Researcher: The target is peptidyl-tRNA hydrolase from Cloeon dipterum.

Target sequence: MALVVRTDLQMKKGKIAAQCCHAAVGCYRQALRDTPELLAKWEMVGEPKIVLKCESELDMFDLHAKAMTLGFNTVLIRDAGHTQVAPGTVTALGVGPGEVESLVKGLKLL

Starting minibinder: RAFEQLLRTDYTYEEFVLVSKDIAKDFKELGNDRMSDMLRAFLERLKGMSKDIDSAKEAFYEFFFLR

Backbone model:
């Protein structure tokens, strides 16, 4: 499971952590509905997660679209209280669970 | 399927168009010219319609699922 957070929004550490939690829960809920066997495998191996950063909204939407094209479960997280942009701005992206390594290969760790 | 997730995700109109364009580009890069071309044809039809997310998603459903 990959959890990608926008660092260009200058969110504090606690808010970044909360957005990652929202993304993980969102991915879990969607995978439970759509890919329950894959979710069970991910749980059996210890629920591996990687937290990454992304520096623009466009880059986050690019990644979201690529995840969808490759058939990954993906979730966008919005938080109106912590952005300097329009309400409902996307703050985080969840992808998976799944073999997400090739998708996120070019991103830096948070 | 990517198209089912696209319909279910909460987007603004502008976001829906942006993500649809990115998916078309990504299909082309993967060599799926058929899916890329279909999605670009849909985007062209959308230009002649109201810029409203509900209308756009309804048209998407008709274009890809009722056919």
């Amino acid at each position: 499971m990959a959890l990608v957070v926008r660092t260009d929004l200058q969110m504090k550490k606690g808010k970044i952590a909360a957005q990652c939690c929202h993304a993980a829960v969102g991915c879990y809920r969607q995978a439970l509905r759509d890919t329950p066997e894959l979710l069970a495998k991910w749980e059996m191996v210890g629920e591996p997660k990687i937290v990454l950063k992304c520096e623009s909204e466009l880059d986050m939407f690019d990644l979201h679209a690529k995840a969808m094209t490759l058939g990954f479960n993906t979730v966008l997280i919005r938080d109106a209280g912590h952005t300097q942009v329009a309400p409902g701005t996307v703050t985080a992206l969840g992808v998976g669970p799944g073999e997400v390594e090739s998708l996120v290969k070019g991103l830096k760790l948070l | 399927r990517a198209f089912e997730q696209l319909l279910r995700t909460d987007y603004t109109y502008e976001e829906f168009v942006l993500v649809s364009k990115d998916i078309a580009k990504d299909f082309k890069e993967l060599g799926n010219d058929r899916m890329s071309d279909m999605l670009r044809a849909f985007l062209e039809r959308l230009k002649g319609m109201s810029k409203d997310i509900d209308s756009a998603k309804e048209a998407f459903y008709e274009f890809f699922f009722l056919r």

Modeller: All structures and binding effects discussed here come from computational prediction, not measurement.

Researcher: The starting binder is the template. What does Glu15Thr + Leu18Asp do? Binder Glu15 forms a salt bridge with target Arg78, both residues touch target Phe61, and Leu18 also meets target Leu58.

Modeller: It is predicted to impair binding severely, and no reliable complex emerges. Threonine cannot keep the salt bridge, and aspartate would put a charge against a hydrophobic patch. Either could be responsible.

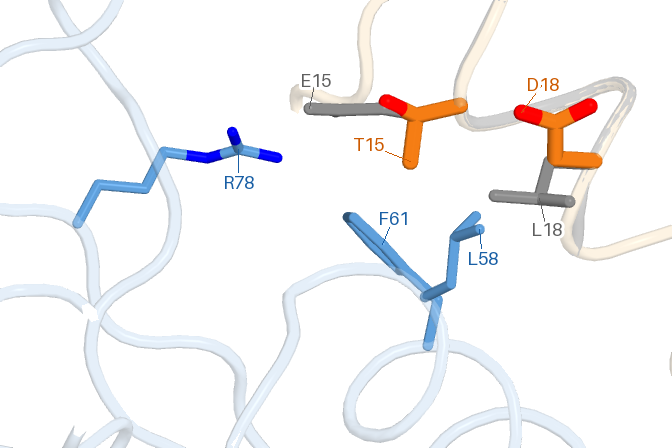
Glu15Thr + Leu18Asp overlaid on the template's pose near target Leu58, Phe61 and Arg78, with old side chains gray, new ones orange and target residues blue. In every panel, a dashed line is a polar contact in that particular model; the discussion ignores those that don't recur across predictions.

Researcher: And Leu6Met + Leu18Ile + Val19Leu? Binder Leu6 rests on target Met68, Leu18 on Leu58 and Phe61, and Val19 on Phe61, His64 and Ala65.

Modeller: The modelled interface deteriorates. Met6 keeps its contact and Leu19 additionally reaches target Met68, but Ile18 loses Leu58, and binder Gln5 loses its hydrogen bond to the target's Phe72 backbone. The altered shapes may shift how the helices sit.

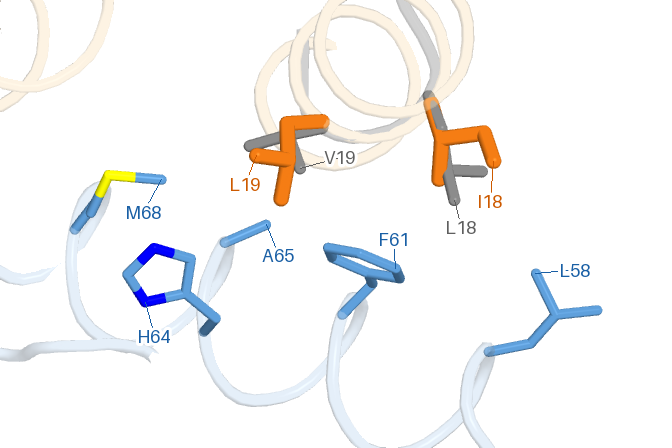
Val19Leu and Leu18Ile beside target Leu58, Phe61, His64, Ala65 and Met68.

Researcher: What about Val19Trp alone, where valine nestles against target Phe61, His64 and Ala65?

Modeller: A large predicted loss, with no dependable placement of the binder. Valine already lies close to the target helix, so tryptophan's double ring probably has no room.

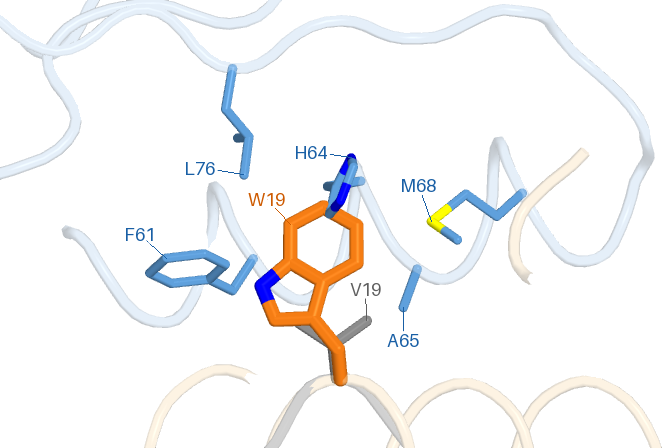
Val19Trp overlaid on the template's pose near target Phe61, His64, Ala65, Met68 and Leu76.

Researcher: Further along the binder's second helix, Phe27 touches target Thr69 and Leu30 touches target Leu70. How does Phe27Ile + Leu30Lys fare?

Modeller: It is predicted to weaken binding sharply. Ile27 only grazes Thr69, while Lys30 still lies against Leu70. Elsewhere, binder Tyr11 loses target Leu76, Gln5 gains a hydrogen bond to target Gln30, and Glu15 nears the like-charged target Glu57. Thinner packing and a charge beside leucine are both plausible costs.

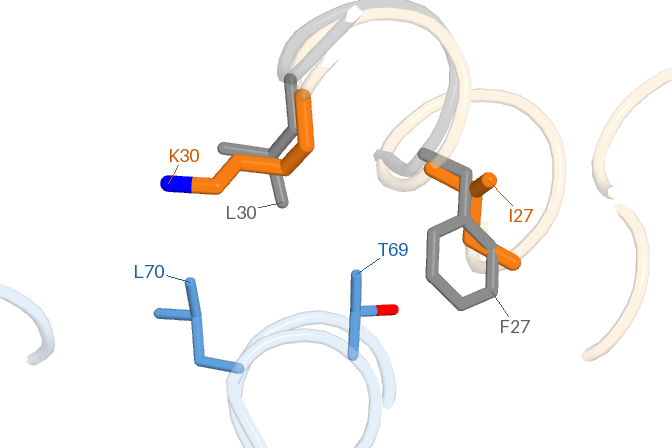
Leu30Lys and Phe27Ile beside target Thr69 and Leu70.

Researcher: Take Tyr11Leu + Ile23Val. Tyr11, in the binder's loop, hydrogen-bonds to target His64 and leans on both His64 and Leu76. Ile23 contacts target Ala65 and Met68.

Modeller: The predicted loss is large, and the binder finds no convincing position. Leucine lacks tyrosine's ring and hydroxyl, which is the likelier problem, though this design cannot separate the mutations.

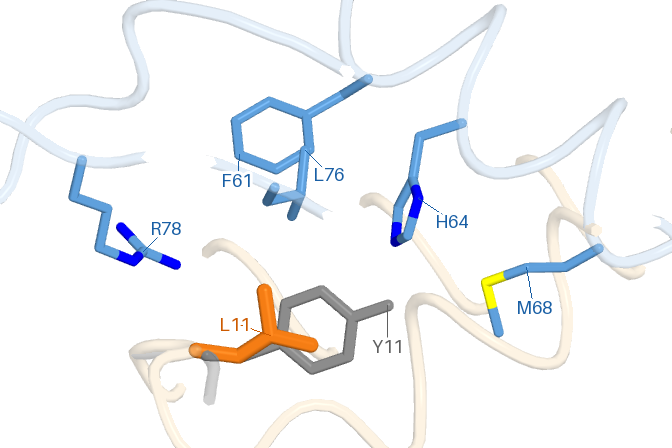
Tyr11Leu overlaid on the template's pose near target Phe61, His64, Met68, Leu76 and Arg78.

Researcher: And Gln5Asp + Tyr11Glu? Besides that tyrosine, this replaces a glutamine that touches target Met68 and hydrogen-bonds to the backbone of target Phe72 and Thr74.

Modeller: This is predicted to impair binding heavily, again without a trustworthy complex. Aspartate is shorter and cannot donate hydrogen bonds as glutamine does, and glutamate offers no aromatic surface. Both attachment points probably suffer.

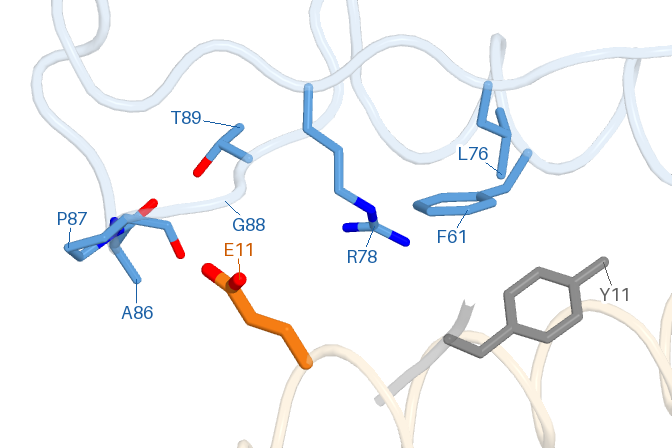
Tyr11Glu overlaid on the template's pose near target Phe61, Leu76, Arg78 and the stretch from Ala86 to Thr89.

Researcher: What happens with Asp22Ser + Ile23Val + Arg67Gln? Binder Asp22 touches target Ala65 and sits near target Asp62, Ile23 meets Ala65 and Met68, and Arg67 has no lasting target contact.

Modeller: The modelled interface improves, and this design becomes the template. Ser22 hydrogen-bonds to Asp62, Val23 keeps only Ala65, and Gln67 stays clear of the target. Relieving repulsion between the aspartates is the likeliest reason, although no mutation is isolated. Since Val23 is tolerated here, its earlier pairing with Tyr11Leu probably suffered from losing the tyrosine.

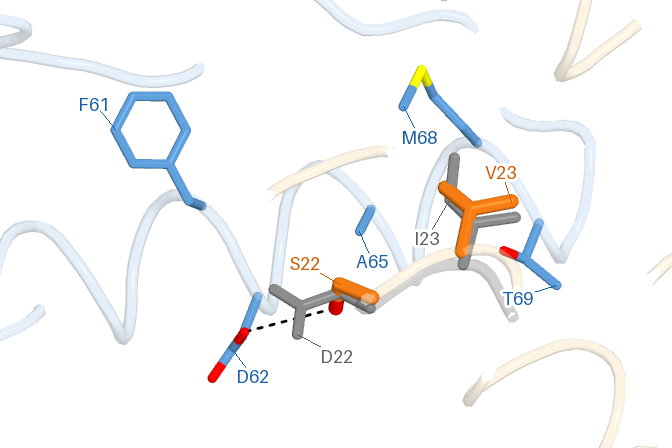
Ile23Val and Asp22Ser beside target Phe61, Asp62, Ala65, Met68 and Thr69.

Researcher: From there, what about Ser22Asn + Phe27Leu, replacing the serine bonded to target Asp62 and the ring on target Thr69?

Modeller: Predicted binding is essentially unchanged, so the template stays. Asn22 merely brushes target Phe61, Asp62 and Ala65, and Leu27 maintains the Thr69 contact. Neither serine's hydrogen bond nor the ring at 27 seems essential.

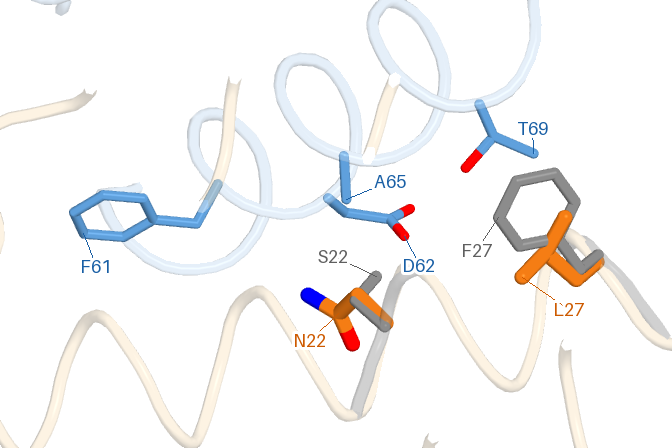
Ser22Asn and Phe27Leu beside target Phe61, Asp62, Ala65 and Thr69.

Researcher: And Ser22Arg + Phe27Leu, at the same sites facing target Asp62 and Thr69?

Modeller: The modelled interface holds level, and neither mutation is kept. Arg22 lies against Asp62 and forms a salt bridge, while Leu27 again meets Thr69. The cost of desolvating and ordering a long charged side chain may offset the attraction.

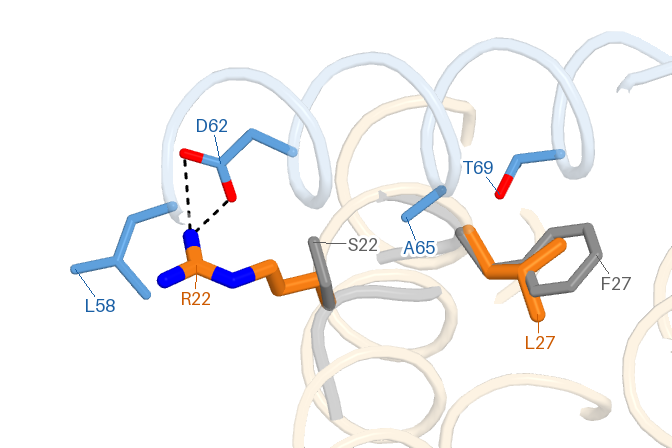
Ser22Arg and Phe27Leu beside target Leu58, Asp62, Ala65 and Thr69.

Researcher: How about Leu18Ile + Ser22Ala? The leucine covers target Leu58 and Phe61, and the serine bonds to target Asp62.

Modeller: No clear predicted change, so the template stands. Ile18 retains only Phe61, Ala22 lightly touches target Asp62 and Ala65, and binder Glu15 approaches target Glu57. With such different residues tolerated at 22, what seems to count is avoiding a negative charge.

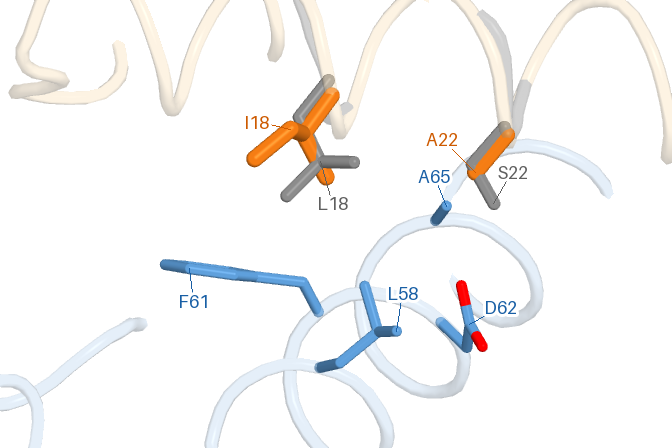
Leu18Ile and Ser22Ala beside target Leu58, Phe61, Asp62 and Ala65.

Researcher: Consider Asp10Glu + Leu18Phe. Binder Asp10 hydrogen-bonds through its backbone to target Arg78, and Leu18 lies over target Leu58 and Phe61.

Modeller: This is predicted to strengthen binding, and both mutations enter the template. Glu10 keeps the backbone bond, while Phe18 covers Leu58 and Phe61 and extends to target Asp62. The gain comes despite binder Glu15 nearing target Glu57. A broader ring on the hydrophobic patch probably helps, but Glu10 may contribute.

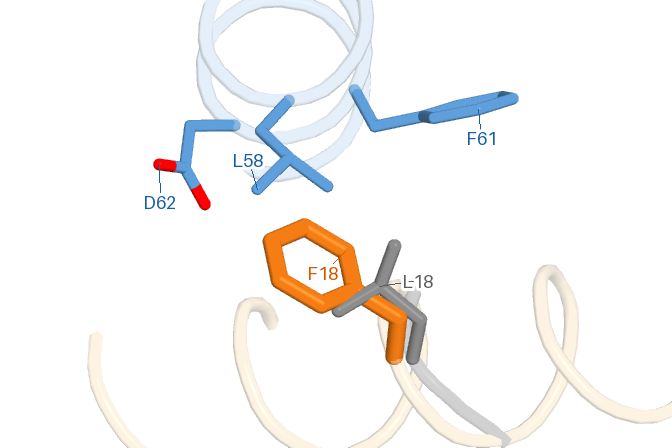
Leu18Phe beside target Leu58, Phe61 and Asp62.

Researcher: What does Leu7Tyr do? That leucine, in the binder's first helix, has no consistent contact with the target.

Modeller: Predicted binding stays about the same, and leucine is retained. Tyr7 does not engage the target either, so its larger ring presumably has nothing to add.

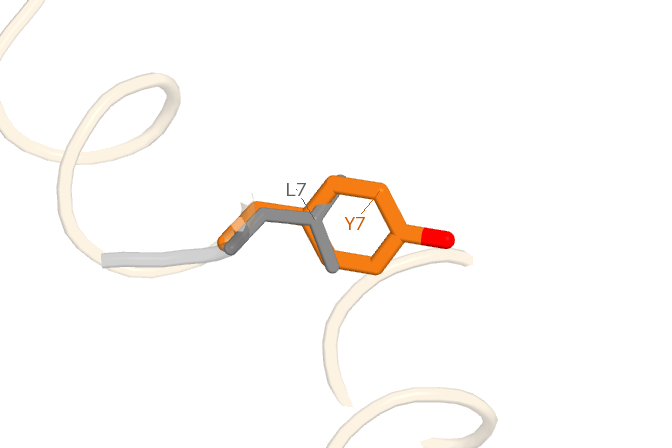
Leu7Tyr, with no target residue near enough to draw.

Researcher: And Thr9Ser + Asp26Asn? Binder Thr9 skims target His64 and Leu76. Asp26 rests against target Lys66 and Thr69 and hydrogen-bonds to the Lys66 backbone.

Modeller: A predicted loss. Ser9 skims His64 and target Met68, Asn26 keeps its packing but loses the hydrogen bond, and a bond between binder Gln5 and target Thr74 disappears. Those bonds may explain it, as may removing a negative charge near lysine.

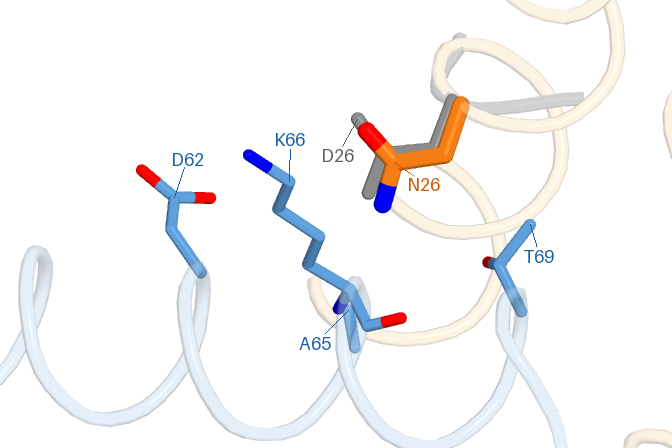
Asp26Asn beside target Asp62, Ala65, Lys66 and Thr69.

Researcher: What about Arg1Gln? The binder's first residue makes no stable contact with the target.

Modeller: It is predicted to improve binding and joins the template. Gln1 makes no stable contact either, so the contacts do not explain the gain.

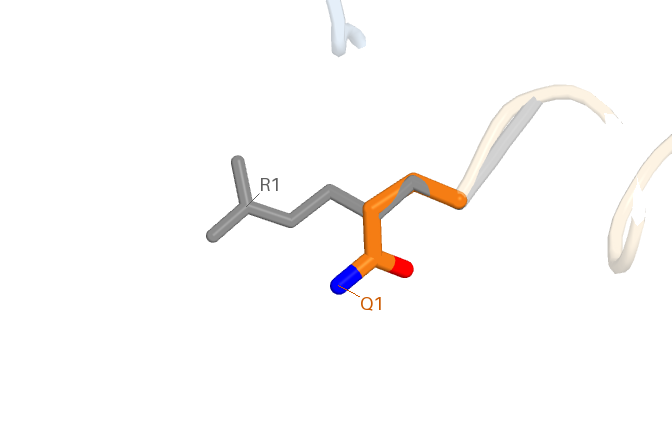
Arg1Gln, with no target residue near enough to draw.

Researcher: How does Tyr11Ser + Val23Leu compare? Binder Tyr11 now packs against and hydrogen-bonds to target His64, and Val23 touches target Ala65.

Modeller: The modelled interface deteriorates greatly. Ser11 leaves His64 and only brushes target Arg78, while Leu23 adds target Met68. Binder Thr9 settles against His64 and Leu30 reaches target Thr69, but Val19 loses His64 and Gln5 loses a bond to target Thr74. Each tyrosine replacement so far accompanies a large predicted loss, which implicates it, though always alongside another mutation.

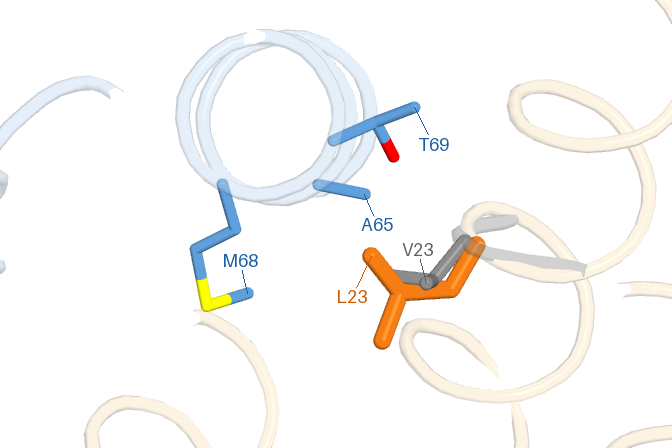
Val23Leu beside target Ala65, Met68 and Thr69.

Researcher: And Glu10Arg + Glu15Ile? Binder Glu10 has the backbone bond to target Arg78. Glu15 forms a salt bridge with that arginine, touches target Phe61 and sits near target Glu57.

Modeller: It is predicted to weaken binding substantially. Arg10 keeps the backbone bond but brings positive charge beside Arg78, and Ile15 keeps Phe61 without the salt bridge. Binder Tyr11 gains Phe61, but Gln5 loses bonds to target Phe72 and Thr74, and Arg8 loses its salt bridge to target Asp34. Trading attraction for repulsion at Arg78 probably unsettles the wider interface.

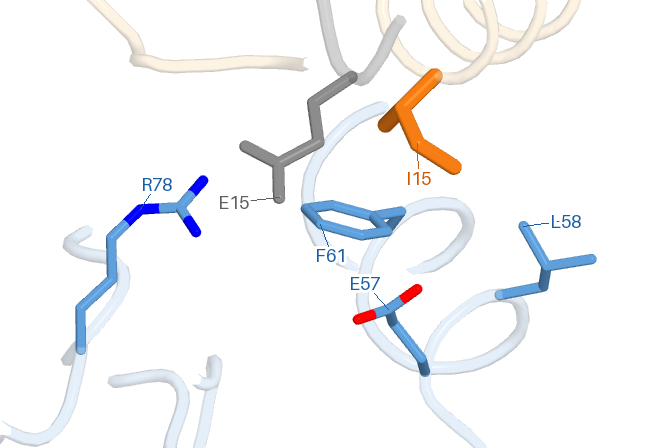
Glu15Ile beside target Glu57, Leu58, Phe61 and Arg78.

Researcher: What of Thr9Tyr + Phe18Ser? Binder Thr9 has only glancing contact with target His64 and Leu76, while Phe18 spans target Leu58, Phe61 and Asp62.

Modeller: The result is a large predicted loss. Tyr9 fits against target His64, Thr74 and Val75, hydrogen-bonding to Gln30, Thr74 and the backbone of Thr74 and Val75. Binder Tyr11 also gains Phe61, but Ser18 disengages from the target. Uncovering the hydrophobic patch may outweigh the new contacts, or Tyr9 may itself fit with strain.

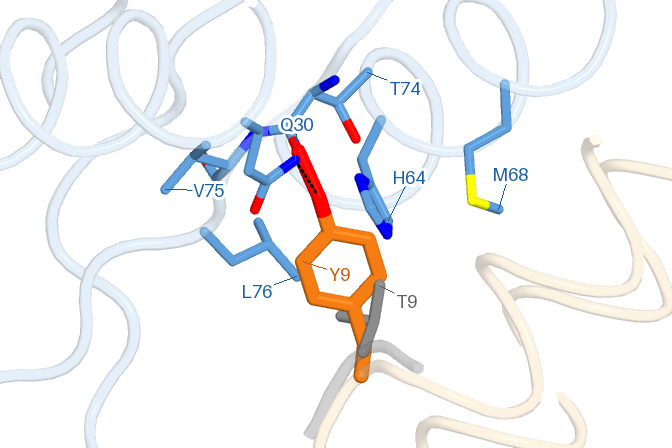
Thr9Tyr beside target Gln30, His64, Met68, Thr74, Val75 and Leu76.

Researcher: And Thr9Ser + Glu10Met + Phe18Ile? That changes the light contact with target His64 and Leu76, the residue bonded to target Arg78, and the ring over target Leu58, Phe61 and Asp62.

Modeller: This is predicted to impair binding markedly. Ser9 grazes target His64 and Met68, Met10 keeps the backbone bond, and Ile18 scarcely reaches Leu58 and Phe61. Binder Gln5 trades a bond to target Thr74 for one to target Gln30, and Val19 loses His64. Reduced coverage at 18 and the missing acid near Arg78 are plausible causes, but Ser9 also appeared in an earlier predicted loss.

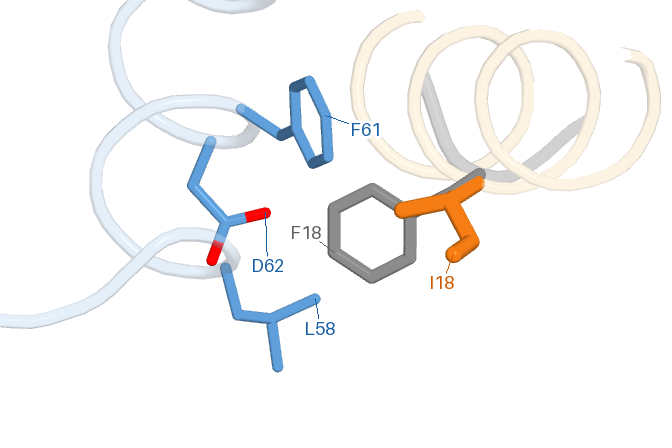
Phe18Ile beside target Leu58, Phe61 and Asp62.

Researcher: Which design comes out best overall?

Modeller: The template carrying Arg1Gln + Asp10Glu + Leu18Phe + Asp22Ser + Ile23Val + Arg67Gln. It shows a large predicted gain over the start, with a confidently modelled interface.

Its sequence: QAFEQLLRTEYTYEEFVFVSKSVAKDFKELGNDRMSDMLRAFLERLKGMSKDIDSAKEAFYEFFFLQ

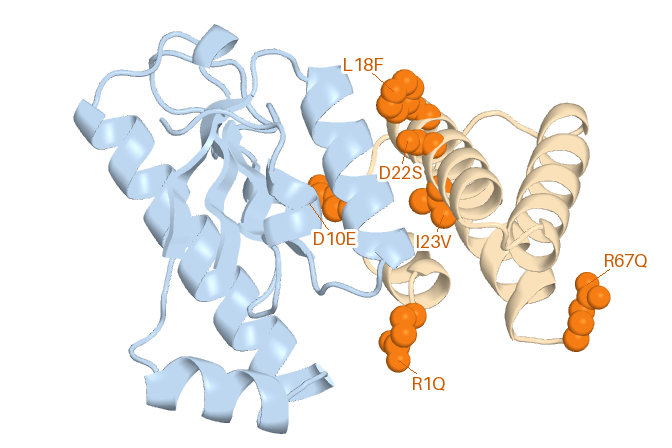
The whole final complex, with the target pale blue, the binder pale orange and side chains that differ from the start as orange spheres.

Researcher: What does this target want from a binder?

Modeller: The predictions favor hydrophobic coverage of the target helix running from Leu58 to Leu70. On the binder, that means a broad ring at 18 over target Leu58 and Phe61, compact valines at 19 and 23 beside Ala65, phenylalanine or leucine at 27 against Thr69, and leucine at 30 against Leu70. Binder Ala2 and Leu6 cover target Met68.

They also favor keeping the polar anchors: binder Gln5 at the target's Phe72 and Thr74 backbone, Arg8 at Asp34, Tyr11 at His64, acidic residues at 10 and 15 near Arg78, and Asp26 at Lys66. Binder position 22 accepts varied neutral or positive side chains.

They disfavor an acid facing target Asp62, a positive charge beside target Arg78, great bulk at binder position 19, small polar residues at 18, and replacing Tyr11. Most of these preferences are inferred from combined mutations, and extra contacts alone do not guarantee a predicted gain.